Designing a minibinder against a putative Campylobacter antitoxin

The target is the putative antitoxin component of a Campylobacter toxin-antitoxin system, and the sequence used here may be one domain of it. The site is a mostly helical surface, with a nonpolar middle bordered by charged side chains, many of them positive.

Target sequence: MYNKRNLQRLELISKKIDAIQQICKIGVEKALADELRDRPAIIMHLISCNEQLQKIQDSGDIDILSIFAPSDIAGFRGIRNASAHDYEGLNLAIVQSVVSDYLPSIKQNIDKFLKNKI

Starting binder, 77 residues: QLLAFEFDFEGMSRDEMRDAIEEALRESGAPDFLIEAVLEVFDDIFDDDDDDDDDESFQLFMQQFQNIVSILEKAKQ

Folding the sequences together gives this model.
């Protein structure tokens, strides 16, 4: 039986990915070009994902952590660290890559894991 | 316009902080979905019963909230 707190954190990450994908229905490039509304919302959700992932890492749950590839973790952490310095320090090409290339498989892996829990 | 810094939340309850954050975003012109995104992250921080390092997560949240307000206020110029 998995730690219920970490399962809730996974559900939060999945929910945040859903919110990002909803914003990006107009296209990831177009959403990120909206510096006043869509971009800040996407970045806030991505940072939230990293904070939940960090709490899972701090708990030492290796089985739940195995859902994430090292590149997934690096992507979230990179965005979180860039955001902490200044909004202008954020590399939008990295944000676009995370949203377009990484989030779909991360979402699928989380949802598959939660579906298989007993 | 200079604001009496509502971003100094010392002594505020969770509900008071939440209301101040929402008001600051509305005054800056943030759309509802952005306000809800910010408030959802605020709630996530305080709903997690694991109290380890909540200060670090809250400090990062505050930085991002303030960045959003700054960007919106600059756009009014």
């Amino acid at each position: 039986m998995y730690n219920k707190r970490n399962l809730q954190r996974l559900e939060l990450i999945s929910k945040k990915i859903d919110a990002i994908q909803q914003i990006c229905k107009i296209g990831v490039e177009k959403a990120l070009a909206d510096e006043l509304r869509d971009r800040p919302a996407i970045i806030m959700h991505l940072i939230s994902c990293n904070e939940q992932l960090q709490k899972i890492q701090d708990s030492g749950d290796i089985d739940i952590l195995s859902i994430f590839a090292p590149s997934d973790i690096a992507g979230f952490r990179g965005i979180r660290n860039a955001s902490a310095h200044d909004y202008e320090g954020l590399n939008l090409a990295i944000v676009q890559s995370v949203v377009s290339d990484y989030l779909p498989s991360i979402k699928q892996n989380i949802d598959k894991f939660l579906k298989n829990k007993i | 316009q200079l604001l009496a810094f509502e971003f100094d939340f010392e002594g505020m309850s969770r509900d008071e902080m939440r209301d101040a954050i929402e008001e600051a975003l509305r005054e800056s012109g943030a759309p509802d979905f952005l306000i809800e995104a910010v408030l959802e992250v605020f709630d996530d921080i305080f709903d997690d019963d694991d109290d380890d390092d909540d200060d670090e997560s809250f400090q990062l949240f505050m930085q991002q909230f303030q960045n959003i307000v700054s960007i919106l206020e600059k756009a009014k110029q």

The binder lays its third and fourth helices, joined by an aspartate-rich loop, across the target's Pro40, Met44 and Ile47. The structures and the binding effects described here all come from computer models of the interface, and none is measured. Each variant is built on the best design so far, called the incumbent, and compared with it. Edits always name binder residues.

The first edit is Asp48Phe, in the third helix, where the aspartate forms salt bridges with the target's Arg9 and Lys55. If you make this edit, predicted binding stays put. The phenylalanine gives up the bridges and rests against the target's Gln8 and Leu12, so new packing may roughly repay the lost charge pairing. The starting design remains the incumbent.

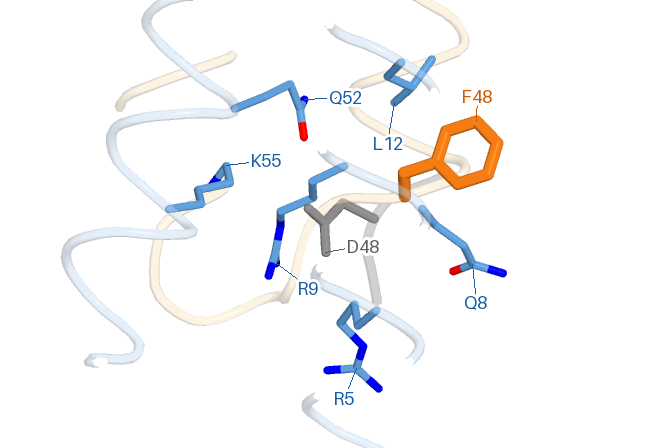
Asp48Phe near the target's Arg9, Leu12 and Lys55, with the old side chain gray, the new one orange and target residues blue. In every panel, a dashed line is a polar contact in that particular model; only those that persist from model to model count as bonds in the text.

The next variant combines Leu34Ile and Glu40Asp in the third helix. Leu34 lies against the target's Pro40 and Ala41, and Glu40 pairs with its Lys16. With both edits included, the binder is predicted to fall far behind the incumbent. The model cannot place it reliably, so there are no new contacts to read. Altered branching or a shorter acid could be responsible, but this variant cannot separate them. Both are dropped.

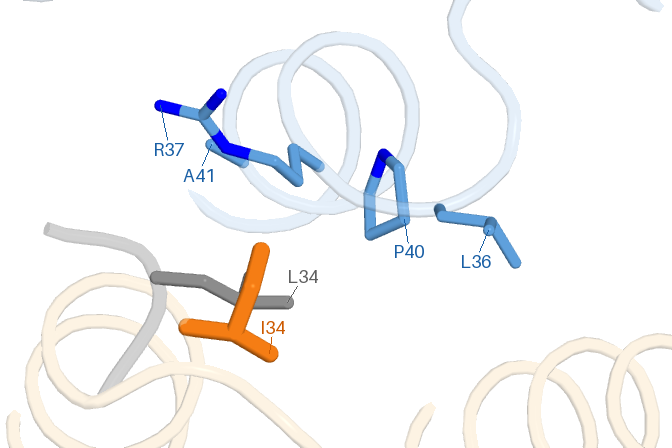
Leu34Ile beside the target's Pro40 and Ala41.

Gln64Val changes a fourth-helix residue that touches the target's Ile47 and hydrogen bonds to the backbone of its Ser83. Computed against the incumbent, the outcome is positive for binding. Valine nestles among the target's Ile47, Ser83 and Ala84, while the binder's Asn67 gains hydrogen bonds to the backbone of the latter two. A compact nonpolar side chain probably suits this spot, with a neighbor taking over the polar role. This variant becomes the incumbent.

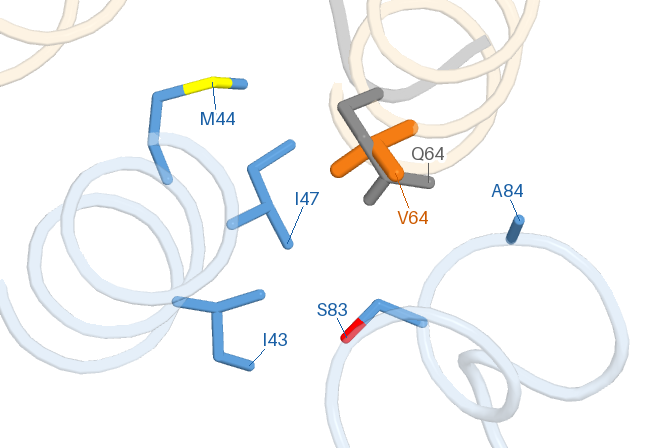
Gln64Val among the target's Ile47, Ser83 and Ala84.

Asp49Glu lengthens a loop residue that, in the incumbent, forms a salt bridge with the target's Arg5. If this edit were made, predicted binding would be essentially untouched. Glutamate only grazes Arg5, which suggests that this bridge is worth little by itself. The edit is not kept.

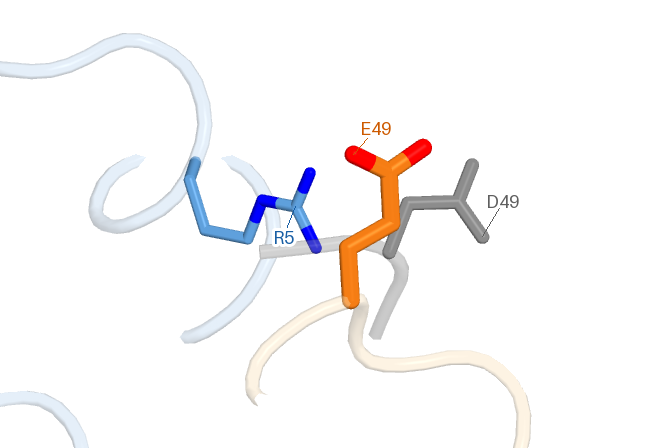
Asp49Glu next to the target's Arg5.

Asp49Thr and Ile71Leu come together. Asp49 pairs with the target's Arg5, and Ile71, in the fourth helix, contacts its Glu35, Tyr87 and Glu88. The pair is expected to weaken binding. Threonine makes scant contact with Arg5, leucine loses Glu35, and the binder's Asn67 no longer bonds to the target's Ala84. Either edit could carry the cost, and neither is retained.

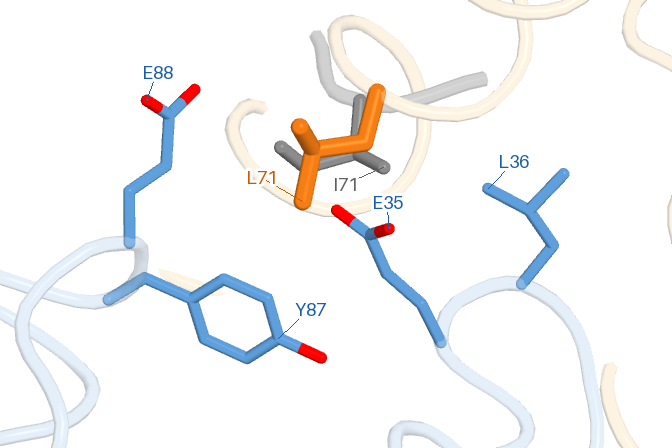
Ile71Leu with the target's Glu35, Tyr87 and Glu88.

Glu56Tyr replaces a fourth-helix acid that forms a salt bridge with the target's Arg80. Make this edit and predicted binding goes down sharply. Tyrosine hardly reaches Arg80, and the binder's Asp49 and Asp50 also lose their bridges to the target's Arg5. The ring apparently offers nothing in exchange for the charge and may unsettle the nearby loop. The incumbent stands.

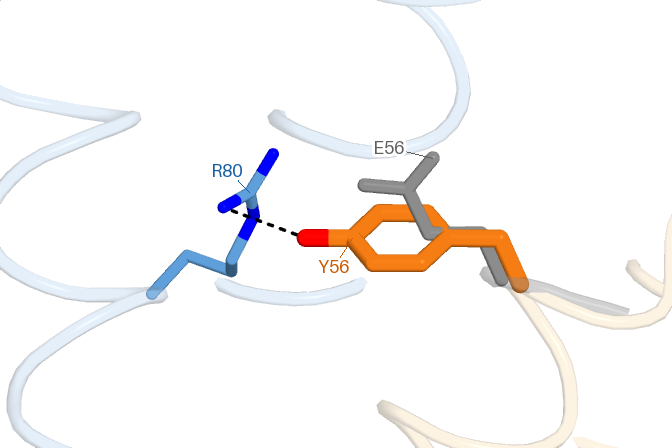
Glu56Tyr beside the target's Arg80.

Ala30Val alters the loop before the third helix, at a position with no consistent target contact. As long as it is included, the binder is predicted to underperform the incumbent by a wide margin. No dependable bound arrangement emerges, and contacts cannot explain why. One possibility is that the larger side chain disturbs the binder's own fold, shifting the Pro31 and Phe33 that meet the target. Alanine stays.

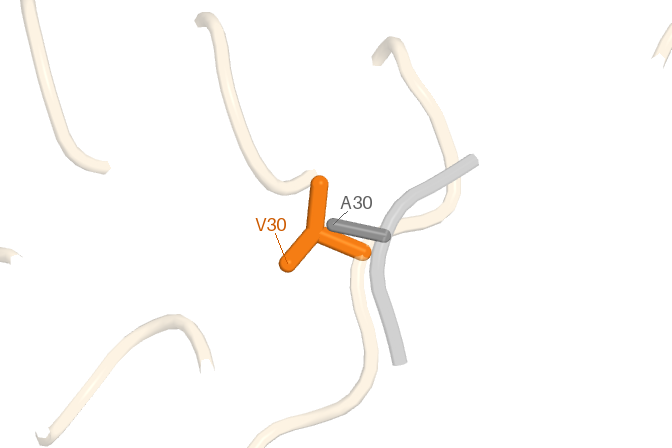
Ala30Val, with no target residue close enough to be drawn.

Ile71Leu now appears alone, again replacing the isoleucine that meets the target's Glu35, Tyr87 and Glu88. The computed outcome is negative for binding. Leucine keeps Tyr87 and Glu88 but loses Glu35, and the binder's Asn67 loses its bonds to the target's backbone. Leucine's shape may fit this edge less well. The edit could account for the earlier paired result without Asp49Thr, and it is discarded.

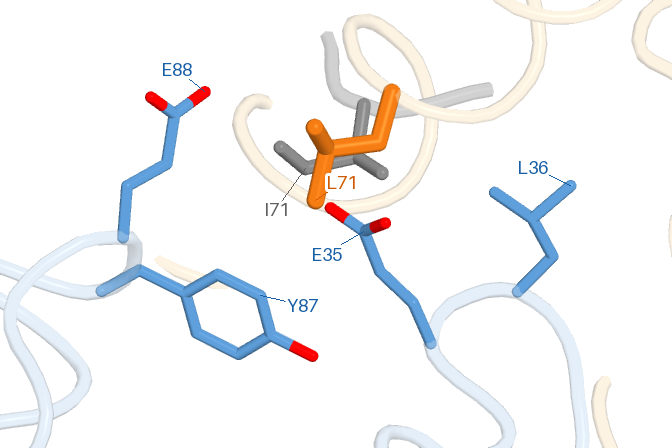
Ile71Leu near the target's Glu35, Leu36, Tyr87 and Glu88.

Leu34Ile also gets a variant to itself, changing the leucine that covers the target's Pro40 and Ala41. With this edit, predicted binding would be severely compromised. Once more the model finds no convincing placement. Isoleucine branches closer to the backbone than leucine, which may spoil a close fit against the target or within the binder. Leucine stays, and the effect of Glu40Asp remains unknown, since Leu34Ile suffices for a large drop.

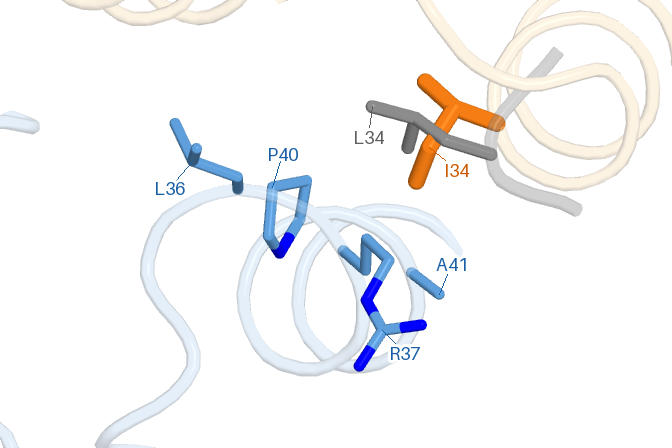
Leu34Ile with the target's Leu36, Arg37, Pro40 and Ala41.

Glu40Tyr replaces the binder glutamate that bridges the target's Lys15 and Lys16 in the incumbent. It is expected to weaken binding greatly. Tyrosine leans on Lys16 but cannot form a salt bridge with either lysine. A negative charge probably serves this positive patch much better than an aromatic surface does, and the edit is set aside.

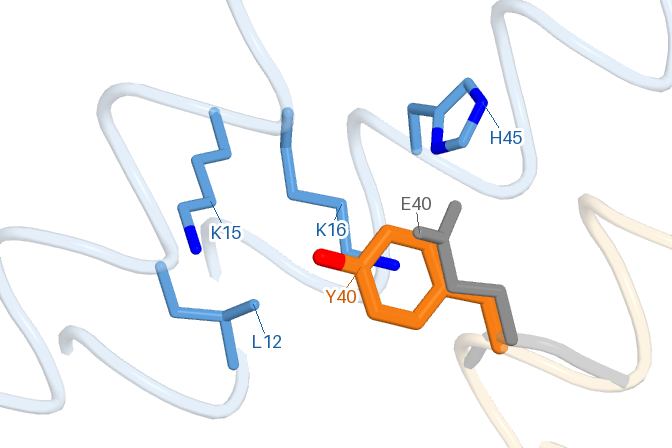
Glu40Tyr facing the target's Lys15 and Lys16.

Ile68Asn changes a fourth-helix residue that sits against the target's Pro40 and Tyr87. If you make it, predicted binding drops steeply. Asparagine only brushes Pro40, Met44 and Tyr87, and the binder's Val64 and Asn67 both lose their hold on the target's Ala84. A small polar amide likely leaves this nonpolar area poorly filled. Isoleucine is retained.

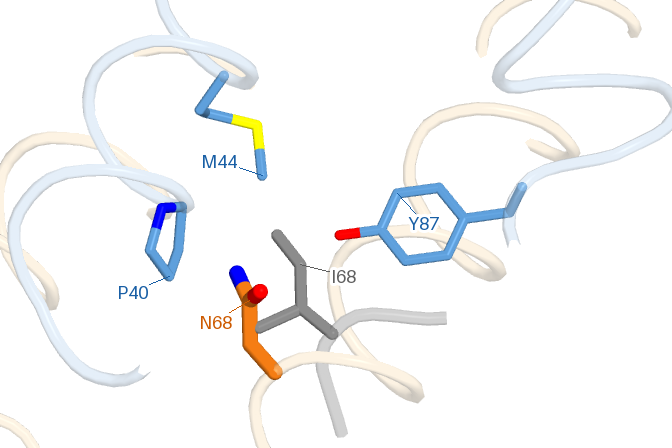
Ile68Asn among the target's Pro40, Met44 and Tyr87.

Ile71Gln returns to the binder position that touches the target's Glu35, Tyr87 and Glu88. With it included, the binder is predicted to track the incumbent closely, and the incumbent stays. Glutamine makes only glancing contacts, and the binder's Asn67 again loses its backbone bonds, although the third helix gains contacts with the target's His45, Ile47 and Gln52. Those gains may compensate. The Glu35 contact and the Asn67 bonds evidently cannot by themselves explain leucine's penalty, since glutamine loses them too.

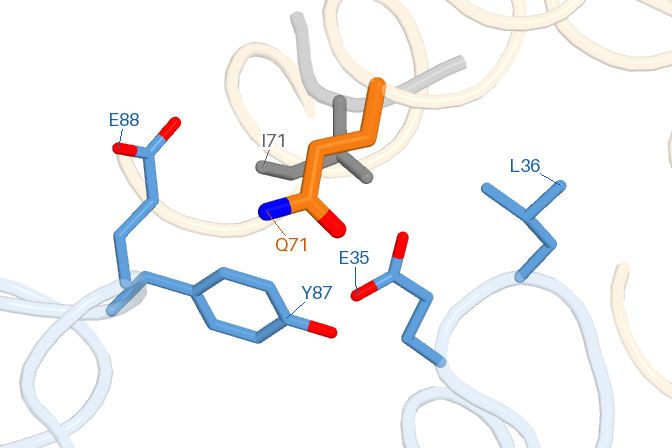
Ile71Gln near the target's Leu36, Tyr87 and Glu88.

Leu60Phe enlarges a fourth-helix residue lying against the target's Arg80 and Ala84. Computed against the incumbent, it comes out positive for binding. The ring keeps both contacts and extends to the target's His85, although the binder's Asp44 loses a hydrogen bond to the target's Ser48. A broad, flat side chain probably covers this surface more fully. This variant is the new incumbent, carrying Gln64Val and Leu60Phe.

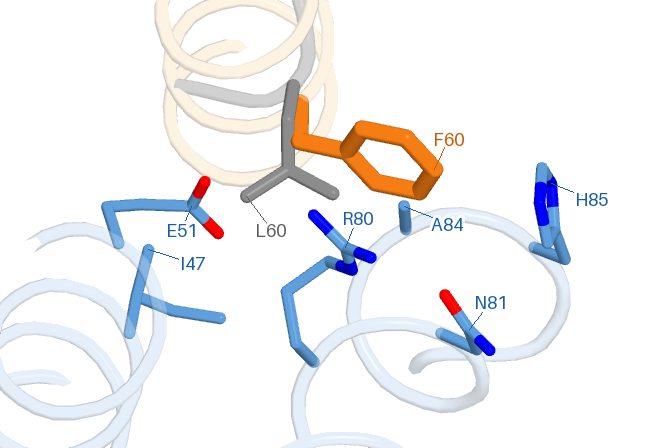
Leu60Phe beside the target's Arg80, Ala84 and His85.

Gln63Glu adds a charge to a fourth-helix residue that touches the target's Ala84. If it were made, predicted binding would suffer badly. The local contact survives, but farther away the binder's Glu40 loses its bridge to the target's Lys15, and Asp48 loses Arg9 and Lys55. A charge with no partner may be costly here and shift the binder's seating, though the local contacts do not establish that. The edit is dropped.

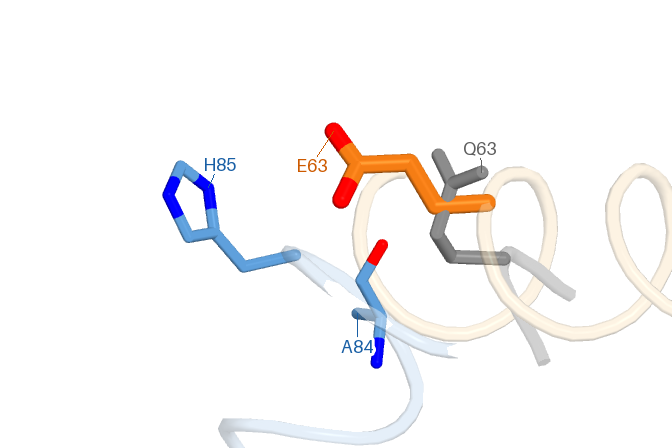
Gln63Glu near the target's Ala84 and His85.

Ile45Leu swaps a third-helix residue that has only marginal contact with the target's Lys55. It is expected to leave binding as is. Leucine settles against the target's Glu51 instead, suggesting that this position accepts either shape and that an added contact need not be an added benefit. The incumbent is unchanged.

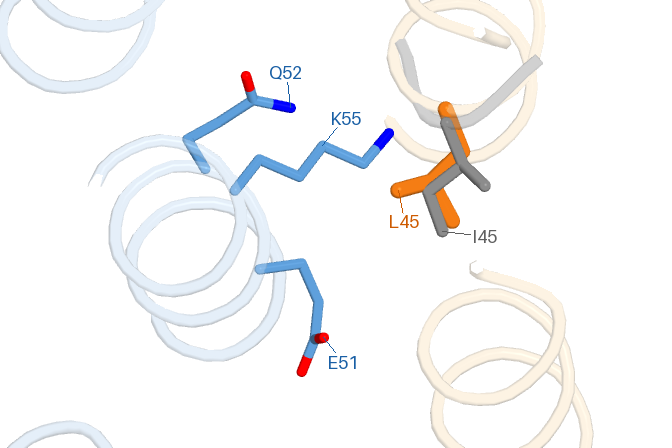
Ile45Leu with the target's Glu51, Gln52 and Lys55.

Ala37Val and Asp48Phe are made together in the third helix. Ala37 just skims the target's Met44 and His45, while Asp48 bridges its Arg9 and Lys55. If you make both edits, predicted binding goes up. Valine rests on the target's Ala41 and His45. Phenylalanine lies among its Arg5, Gln8, Arg9, Leu12 and Gln52, with a backbone hydrogen bond from position 48 to Arg9. Fuller packing is a plausible cause, but neither edit can take the credit: Ala37Val is untested alone, and Asp48Phe was neutral on an earlier design. Both enter the incumbent.

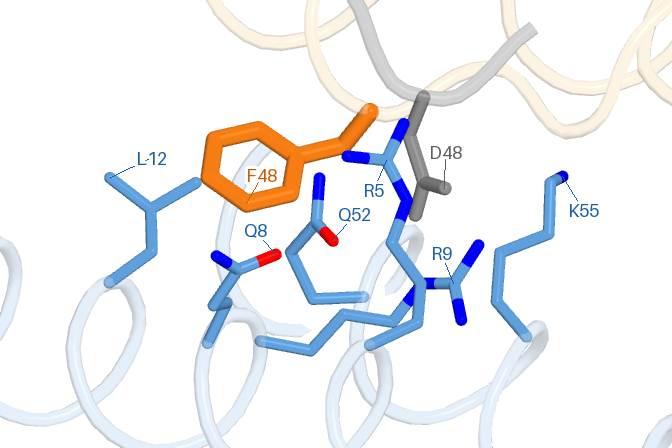
Asp48Phe among the target's Arg5, Gln8, Arg9, Leu12 and Gln52.

Asp54His changes a fourth-helix residue that is only fleetingly in touch with the target's Lys55. With it included, the binder is predicted to keep pace with the incumbent. Histidine finds no lasting target contact, so the position probably contributes little with either residue. The edit is not carried forward.

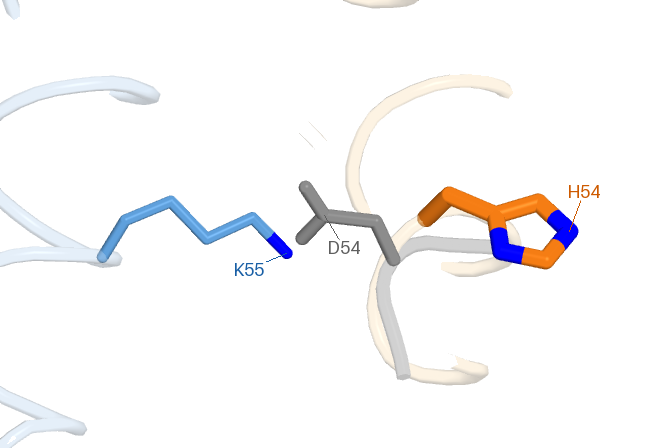
Asp54His near the target's Lys55.

The best design overall carries Ala37Val, Asp48Phe, Leu60Phe and Gln64Val. It is predicted to bind far better than the starting design, and its interface is modelled with confidence.

Final binder: QLLAFEFDFEGMSRDEMRDAIEEALRESGAPDFLIEVVLEVFDDIFDFDDDDDDDESFQFFMQVFQNIVSILEKAKQ

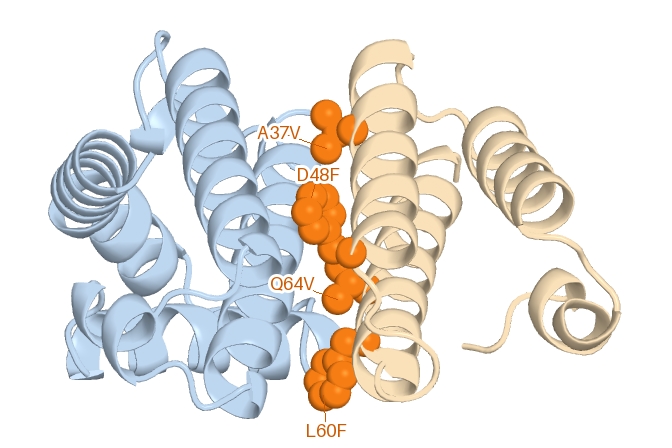
The whole final complex, with the target pale blue, the binder pale orange and side chains that differ from the start as orange spheres.

For this target, the predictions favor well-fitted nonpolar side chains across the middle of the site. That means the binder's Leu34 over the target's Pro40 and Ala41, Ile68 against its Pro40, Met44 and Tyr87, a compact valine at 64 by its Ile47, Ser83 and Ala84, and an aromatic ring at 60 over its Arg80 and Ala84. Val37 and Phe48 are favored as a pair. Around this center, the predictions favor binder acids near the target's positive charges: Glu40 facing Lys16, and Glu56 near Arg80, although the latter bridge does not show in the final model. Binder positions 45, 49 and 54 tolerate the single substitutions tried.

The predictions argue against tyrosine in place of the binder's Glu40 or Glu56, asparagine at 68, glutamate at 63 and valine at 30, even though that last position makes no steady contact with the target. They also warn against treating leucine and isoleucine as interchangeable: the models favor leucine over isoleucine at 34, and the reverse at 71.